# Side-chain replacements in a minibinder against a Muribaculaceae peptidase-domain protein

The target is a peptidase S24/S26A/S26B/S26C domain-containing protein from Muribaculaceae, possibly just one domain of it. Our site spans several strands and their neighbouring loops.

Target sequence: MLQQAQGADGDPSRVSKDFDAGPIDRANPGATRPRIPFTAAAGALSIATNAACDADCERFPVITTFPAYDFTIKIEGDSMAPDYLSGDELACRFVDYPANIKWGEPHILDTRDGVVFKIPYFGGDQIMCRSINPDGPSFLVDCADVLHVASIVGFTRQLQP

Starting minibinder, 65 residues: SKEYGDEEFWEVMYQKNKLQGRKMAKQGMTKAEVEEYLVRKQRVKDPEVLAIVFEGVDEWIRENQ

Backbone model:
Amino acid sequence: MLQQAQGADGDPSRVSKDFDAGPIDRANPGATRPRIPFTAAAGALSIATNAACDADCERFPVITTFPAYDFTIKIEGDSMAPDYLSGDELACRFVDYPANIKWGEPHILDTRDGVVFKIPYFGGDQIMCRSINPDGPSFLVDCADVLHVASIVGFTRQLQP
Amino acid sequence: SKEYGDEEFWEVMYQKNKLQGRKMAKQGMTKAEVEEYLVRKQRVKDPEVLAIVFEGVDEWIRENQ
């Protein structure tokens, strides 16, 4: 009987597991979630509203200890520091826009000017977006320009090696 | 679009919400209707924001008695 054919315990199992993750993703879409790039253009979150982020979209395994979420996004910049740092991977859940936005809590907003991560405040026909970092920018977004909104249910942070 | 520093943001938030209250009163909304709109439909729960909006309502009413 053949033993370990392809370099044995160290290598083949690592490669096999990486490869098997892909088929599991297709067979069970509930086991993974799409990863949305933070620099994506307007409407980028629409990918996450339909089944899978096909073509060039990464997918990450579901973090089962988190509340239910629809997508992840890796944030860039420090405008939401110190609570959220550049490189944090946010687990995000869509909310019904505009009725269920949670004013005063961090949200991802997919706007006609791009995706932003800010604290929204009520401003009538505009959303008033605030950075947690006092040196970060705050700005107004017309409600008509908001395409998708998501709340944050958790995040992961890679510690410095 | 225009960006604000943190101090300017809070001043803008105050003025925008006060103006919102004045506009609702000008449209004929009662205080009860304004409260239902903000709390139930818009889910505004921050008491400071609510107070600012009602300051605008009161200003309109006072100026147009």

The target's strands present Tyr121, Phe122, Met128, Arg130 and Ser138 to Leu140, while a loop contributes Pro98 to Trp103. Nothing here is measured: structures and outcomes alike are computed. Each mutant is compared with the baseline, the best design so far.

## p.Phe9Ile, p.Val12Asp, p.Gln20Val and p.Gln42Phe

Q: Do these four replacements leave predicted binding increased, decreased or unchanged?

A: Greatly decreased. In the binder's first helix, Phe9 lies against target Tyr121, Met128, Cys129, Arg130 and Ser138, whereas isoleucine reaches only Ser138. Binder Asp12 brings a charge near target Leu140, while binder Val20 and Phe42 touch target Phe122. Losing the ring at position 9 may matter, but no replacement is isolated.

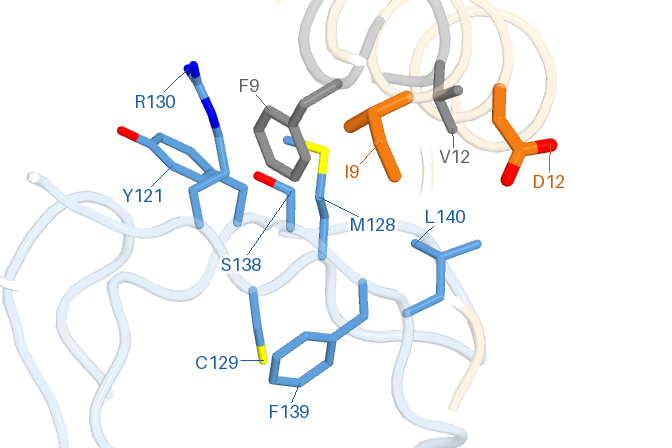
p.Phe9Ile and p.Val12Asp near target Tyr121, Met128 and Leu140, with old side chains gray, new ones orange and target residues blue. Dashes in these pictures mark polar contacts in a single prediction; the description keeps to bonds found in a majority of the models.

## p.Val44Tyr

Q: With p.Val44Tyr, is modelled binding tightened or loosened?

A: Loosened considerably, by the look of it. Val44, in a binder loop, rests against target Phe122. Tyrosine may be too bulky there, though the mutant has no reliable placement to inspect.

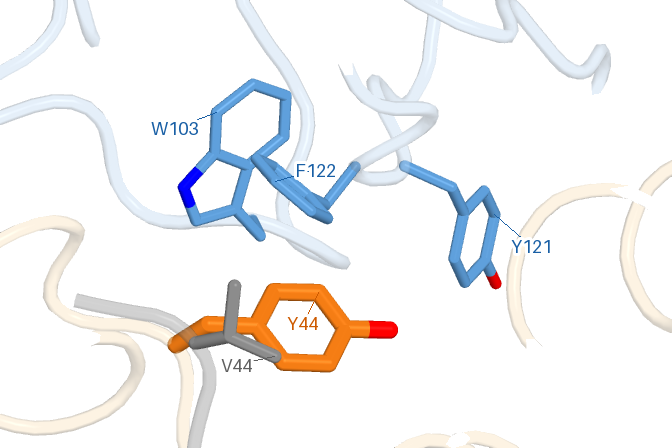
p.Val44Tyr beside target Trp103 and Phe122.

## p.Asp6Val, p.Phe9Leu, p.Val12Phe and p.Val44Ile

Q: Might these replacements make a weaker binder?

A: Yes, a far weaker one is predicted, with no dependable bound structure. Valine cannot keep binder Asp6's salt bridge to target Arg130, and the binder also loses its Phe9 ring. Any of the four could contribute.

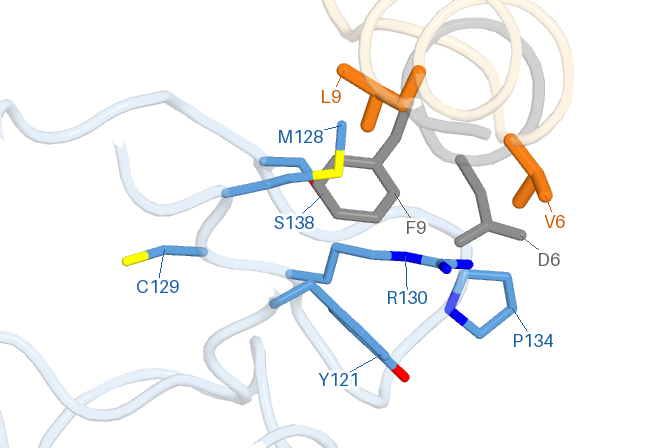
p.Phe9Leu and p.Asp6Val near target Tyr121, Met128 and Arg130.

## p.Asn17Leu, p.Gly21Ala, p.Arg40Lys and p.Gln42Asn

Q: Does this mutant improve predicted binding?

A: No, it is a large regression, and its position is uncertain. In the baseline, binder Asn17 hydrogen-bonds to target Phe122's backbone, which a leucine side chain cannot do. Binder Gln42 touches the same residue, while Gly21 and Arg40 make no lasting target contact. Disruption around Phe122 is one plausible cause.

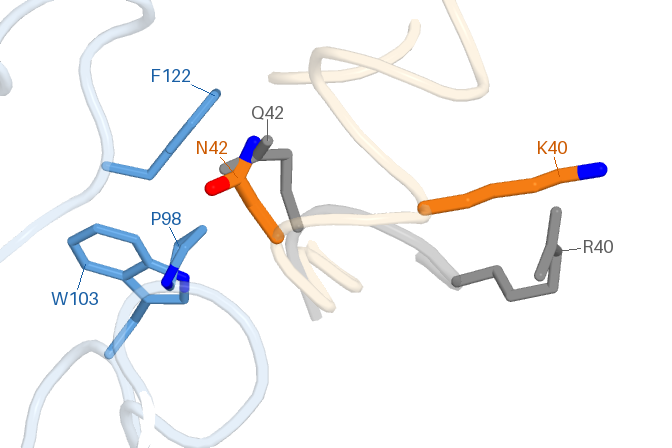
p.Gln42Asn and p.Arg40Lys with target Pro98, Trp103 and Phe122.

## p.Lys16Ser

Q: Is p.Lys16Ser a gain, a loss or neutral for computed binding?

A: A loss. Lys16, in the binder's first helix, hydrogen-bonds to target Gln126, whereas serine bonds to the backbone of target Gly123. Lysine's reach or charge may suit this spot better.

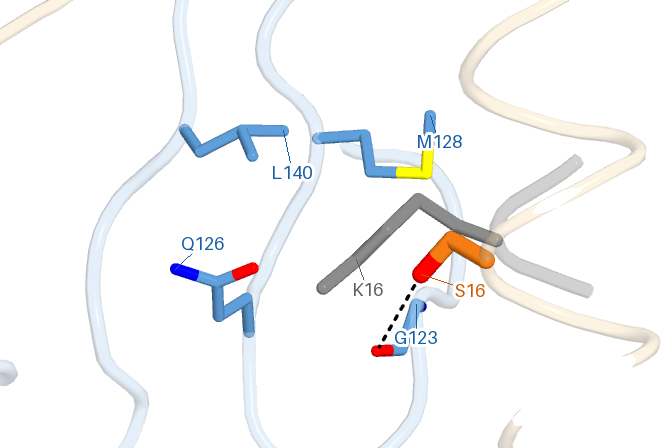
p.Lys16Ser near target Gly123 and Gln126.

## p.Met13His

Q: Is p.Met13His neutral as far as binding goes?

A: No, it is predicted to be beneficial, and becomes the baseline. Both side chains meet target Met128 from the first helix. Elsewhere the binder gains packing against target Met128 and Pro98, but loses its Pro134 contact and a hydrogen bond to Asn100. These exchanges don't clearly explain the gain.

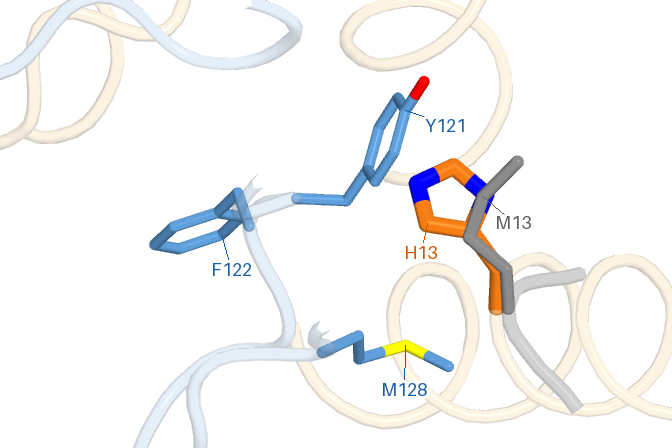
p.Met13His beside target Tyr121, Phe122 and Met128.

## p.Glu3Gln, p.Tyr4Trp, p.Val12Ile and p.Arg43Leu

Q: Is expected binding increased, decreased or unchanged by this set?

A: Increased, and all four carry forward. Binder Trp4 covers target Ser138, Phe139 and Leu140 as tyrosine does, without the backbone hydrogen bond. Binder Gln3 gives up packing on target Pro137, Ile12 keeps target Met128, and Leu43 lies against target Ala99 and Asn100. Extra nonpolar surface may help, but the credit belongs to the group.

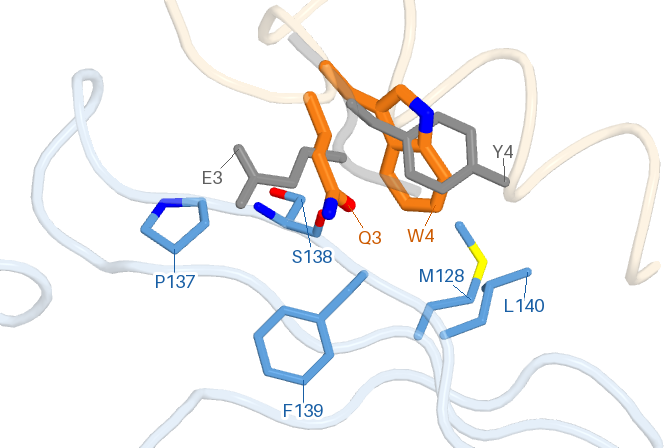
p.Tyr4Trp and p.Glu3Gln along target Pro137 to Leu140.

## p.Ile12Trp

Q: Does p.Ile12Trp tighten or loosen predicted binding?

A: It appears to loosen it. Binder Ile12 touches target Met128, and tryptophan adds Gly123, Gln126, Ile127 and Leu140. Yet despite further gains nearby, binder Trp4, Phe9 and Trp10 lose contact with target Phe139, Ser138 and Tyr121, respectively. The large ring may unsettle its neighbours' fit.

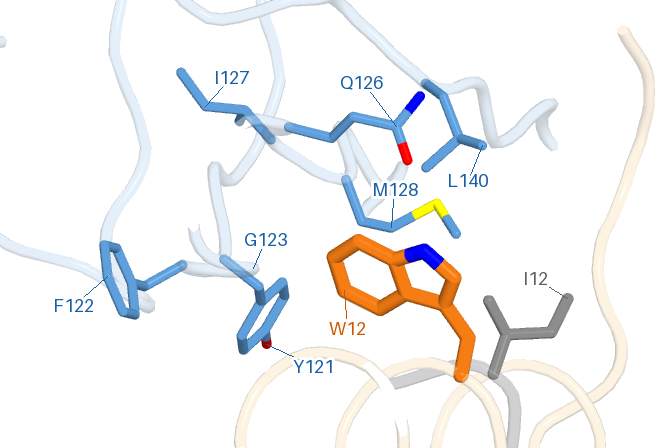
p.Ile12Trp among target Gln126, Ile127, Met128 and Leu140.

## p.Phe9Leu

Q: Could you tell me whether p.Phe9Leu weakens the binder?

A: Yes, predicted binding is much weaker. Binder Phe9 spans target Tyr121, Met128, Arg130 and Ser138, while the leucine mutant cannot be placed with confidence. Leucine is hydrophobic too, so the broad, flat ring is probably what counts.

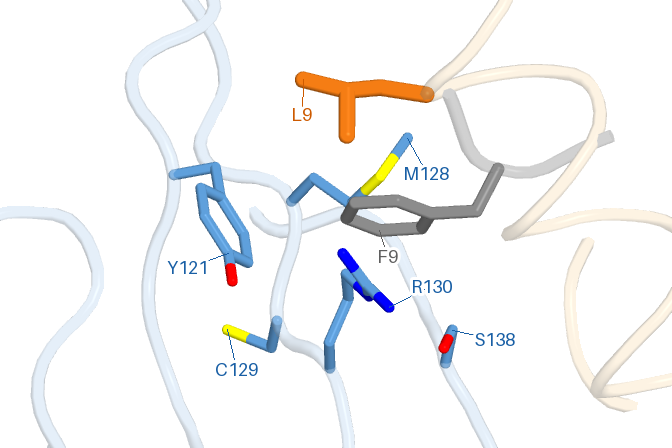
p.Phe9Leu facing target Tyr121, Met128, Arg130 and Ser138.

## p.Gln3Glu

Q: Does p.Gln3Glu represent an improvement?

A: No, computed binding is about the same, so the binder keeps Gln3. Either loop residue only grazes target Ser138, which may be why restoring the charge matters little.

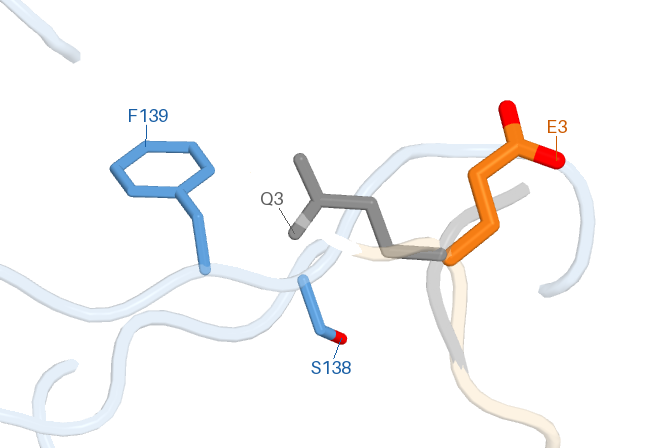
p.Gln3Glu near target Ser138 and Phe139.

## p.Lys2Leu

Q: Should p.Lys2Leu be labelled gain, loss or neutral?

A: A large predicted loss. Lys2, in the binder's opening loop, merely brushes target Pro137, and the mutant yields no trustworthy complex. The contacts don't explain this result.

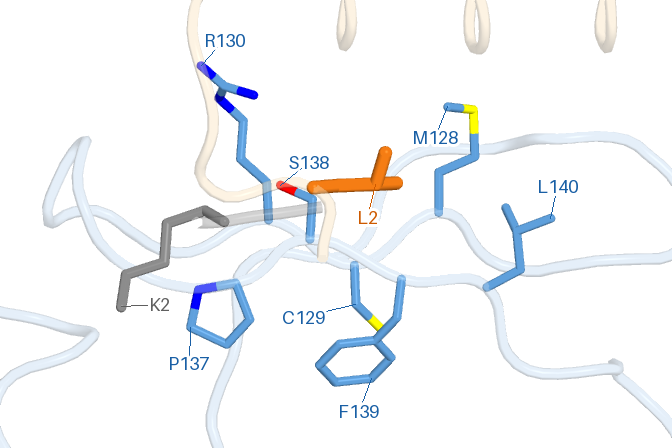
p.Lys2Leu overlaid on the baseline pose, near target Pro137 and Ser138.

## p.Trp4Gln, p.Phe9Asp, p.Leu38Gly and p.Val44Ser

Q: Is this combination neutral for modelled binding?

A: No, it is severely detrimental, leaving no convincing bound arrangement. The binder loses two rings from the target's strands, plus the Leu38 and Val44 side chains that meet target Phe122. Stripping so much hydrophobic packing is the likely cause.

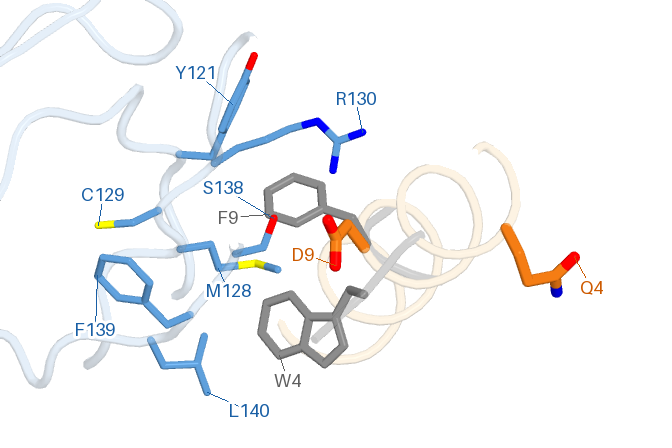
p.Phe9Asp and p.Trp4Gln overlaid on the baseline pose, with target Tyr121, Met128 and Phe139.

## p.Ile12Thr

Q: How would you classify predicted binding after p.Ile12Thr: increased, decreased or unchanged?

A: Sharply decreased. Binder Ile12 sits against target Met128. Threonine is also branched, but smaller and polar, so it probably suits methionine poorly. The mutant's placement is too uncertain to check.

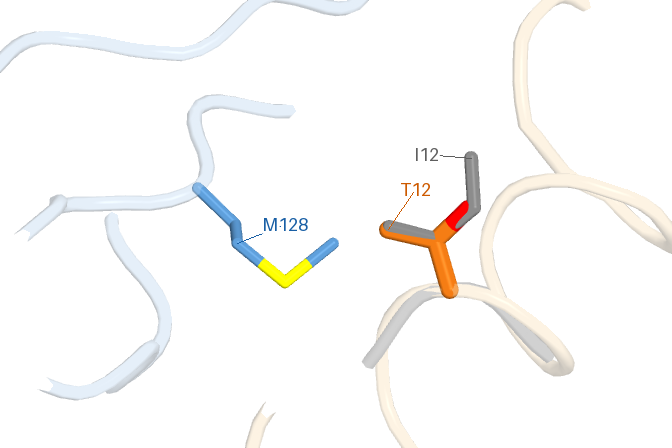
p.Ile12Thr overlaid on the baseline pose beside target Met128.

## p.Lys2Arg, p.Asp6Phe, p.Ile12Val and p.Lys41Glu

Q: With these replacements, is binding tightened or loosened?

A: Much loosened, according to the prediction. Binder Phe6 leans on target Arg130 but cannot form aspartate's salt bridge. Binder Val12 still meets target Met128, Arg2 only skims the target, and Glu41 loses lysine's faint contacts. The salt bridge is a reasonable suspect, though not an isolated one.

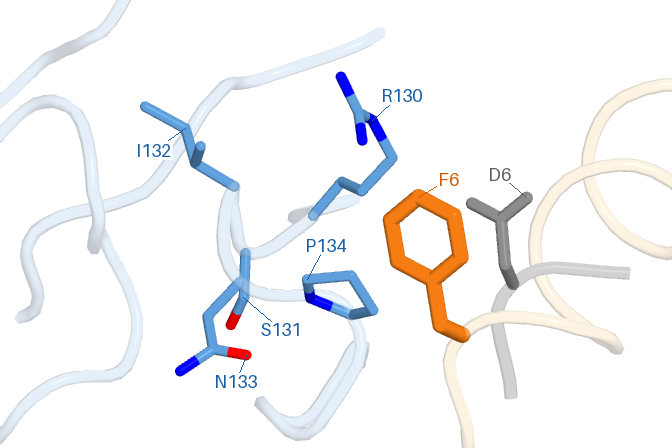
p.Asp6Phe near target Arg130 and Pro134, with the old binder laid onto the new pose.

## p.Leu43Asn

Q: I wonder, does p.Leu43Asn make this a weaker binder?

A: It is predicted to be stronger, in fact, and becomes the baseline. Leu43, in a binder loop, touches target Ala99 and Asn100. Asparagine keeps the Ala99 contact and hydrogen-bonds to target Ile101's backbone. Its short amide seems well placed for this loop's polar backbone.

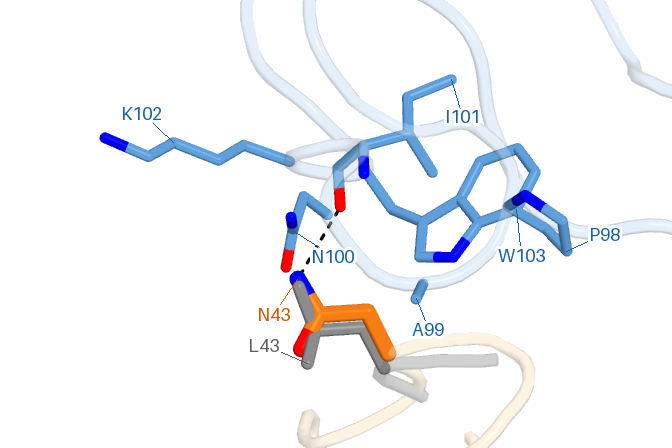
p.Leu43Asn beside target Ala99, Asn100 and Ile101.

## p.Trp10Gln

Q: Is p.Trp10Gln an improvement in expected binding?

A: No, it is roughly equivalent, and the binder retains Trp10. Glutamine loses tryptophan's contact with target Tyr121, while binder Trp4 gains a backbone hydrogen bond to target Ser138. The lost contact may be minor, or compensated.

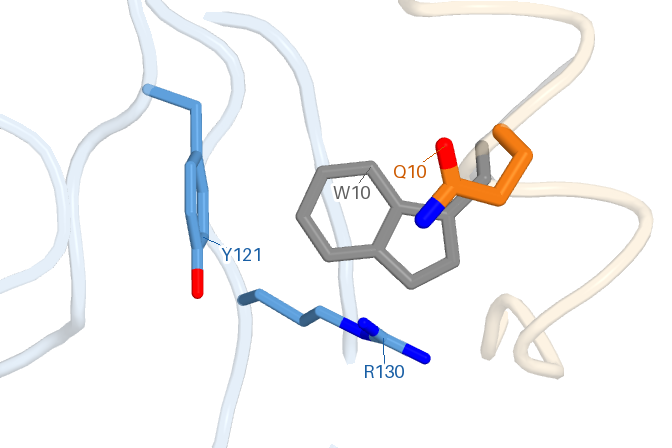
p.Trp10Gln near target Tyr121 and Arg130.

## What this target wants from a binder

The best design carries p.Glu3Gln, p.Tyr4Trp, p.Val12Ile, p.Met13His and p.Arg43Asn. It ranks far above the start, with a confidently predicted interface.

Final sequence: SKQWGDEEFWEIHYQKNKLQGRKMAKQGMTKAEVEEYLVRKQNVKDPEVLAIVFEGVDEWIRENQ

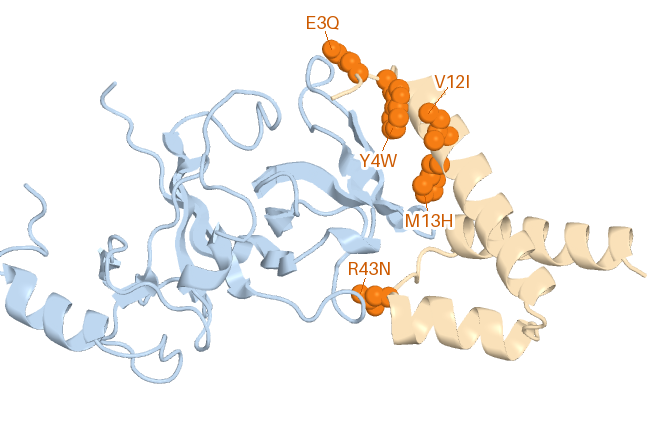
The final complex, with the target pale blue, the binder pale orange and side chains that differ from the start as orange spheres.

Around target Met128, the predictions favor a binder with an aromatic Phe9, a medium-sized hydrophobe such as Ile12, histidine over methionine at 13, and lysine over serine at 16. Binder Trp4 covers target Ser138 to Leu140, and Asp6 pairs with target Arg130, although neither is tested alone.

Around target Phe122, the favored design supplies nonpolar Leu38 and compact Val44, with Asn17, Gln42 and Asn43 making hydrogen bonds to that residue and the nearby loop.

Binder positions 3 and 10 tolerate the alternatives tried. The predictions argue against leucine at 2 or 9, threonine or tryptophan at 12, and tyrosine at 44. They favor side chains sized to their hydrophobic patches, with polar groups where the target's backbone can meet them.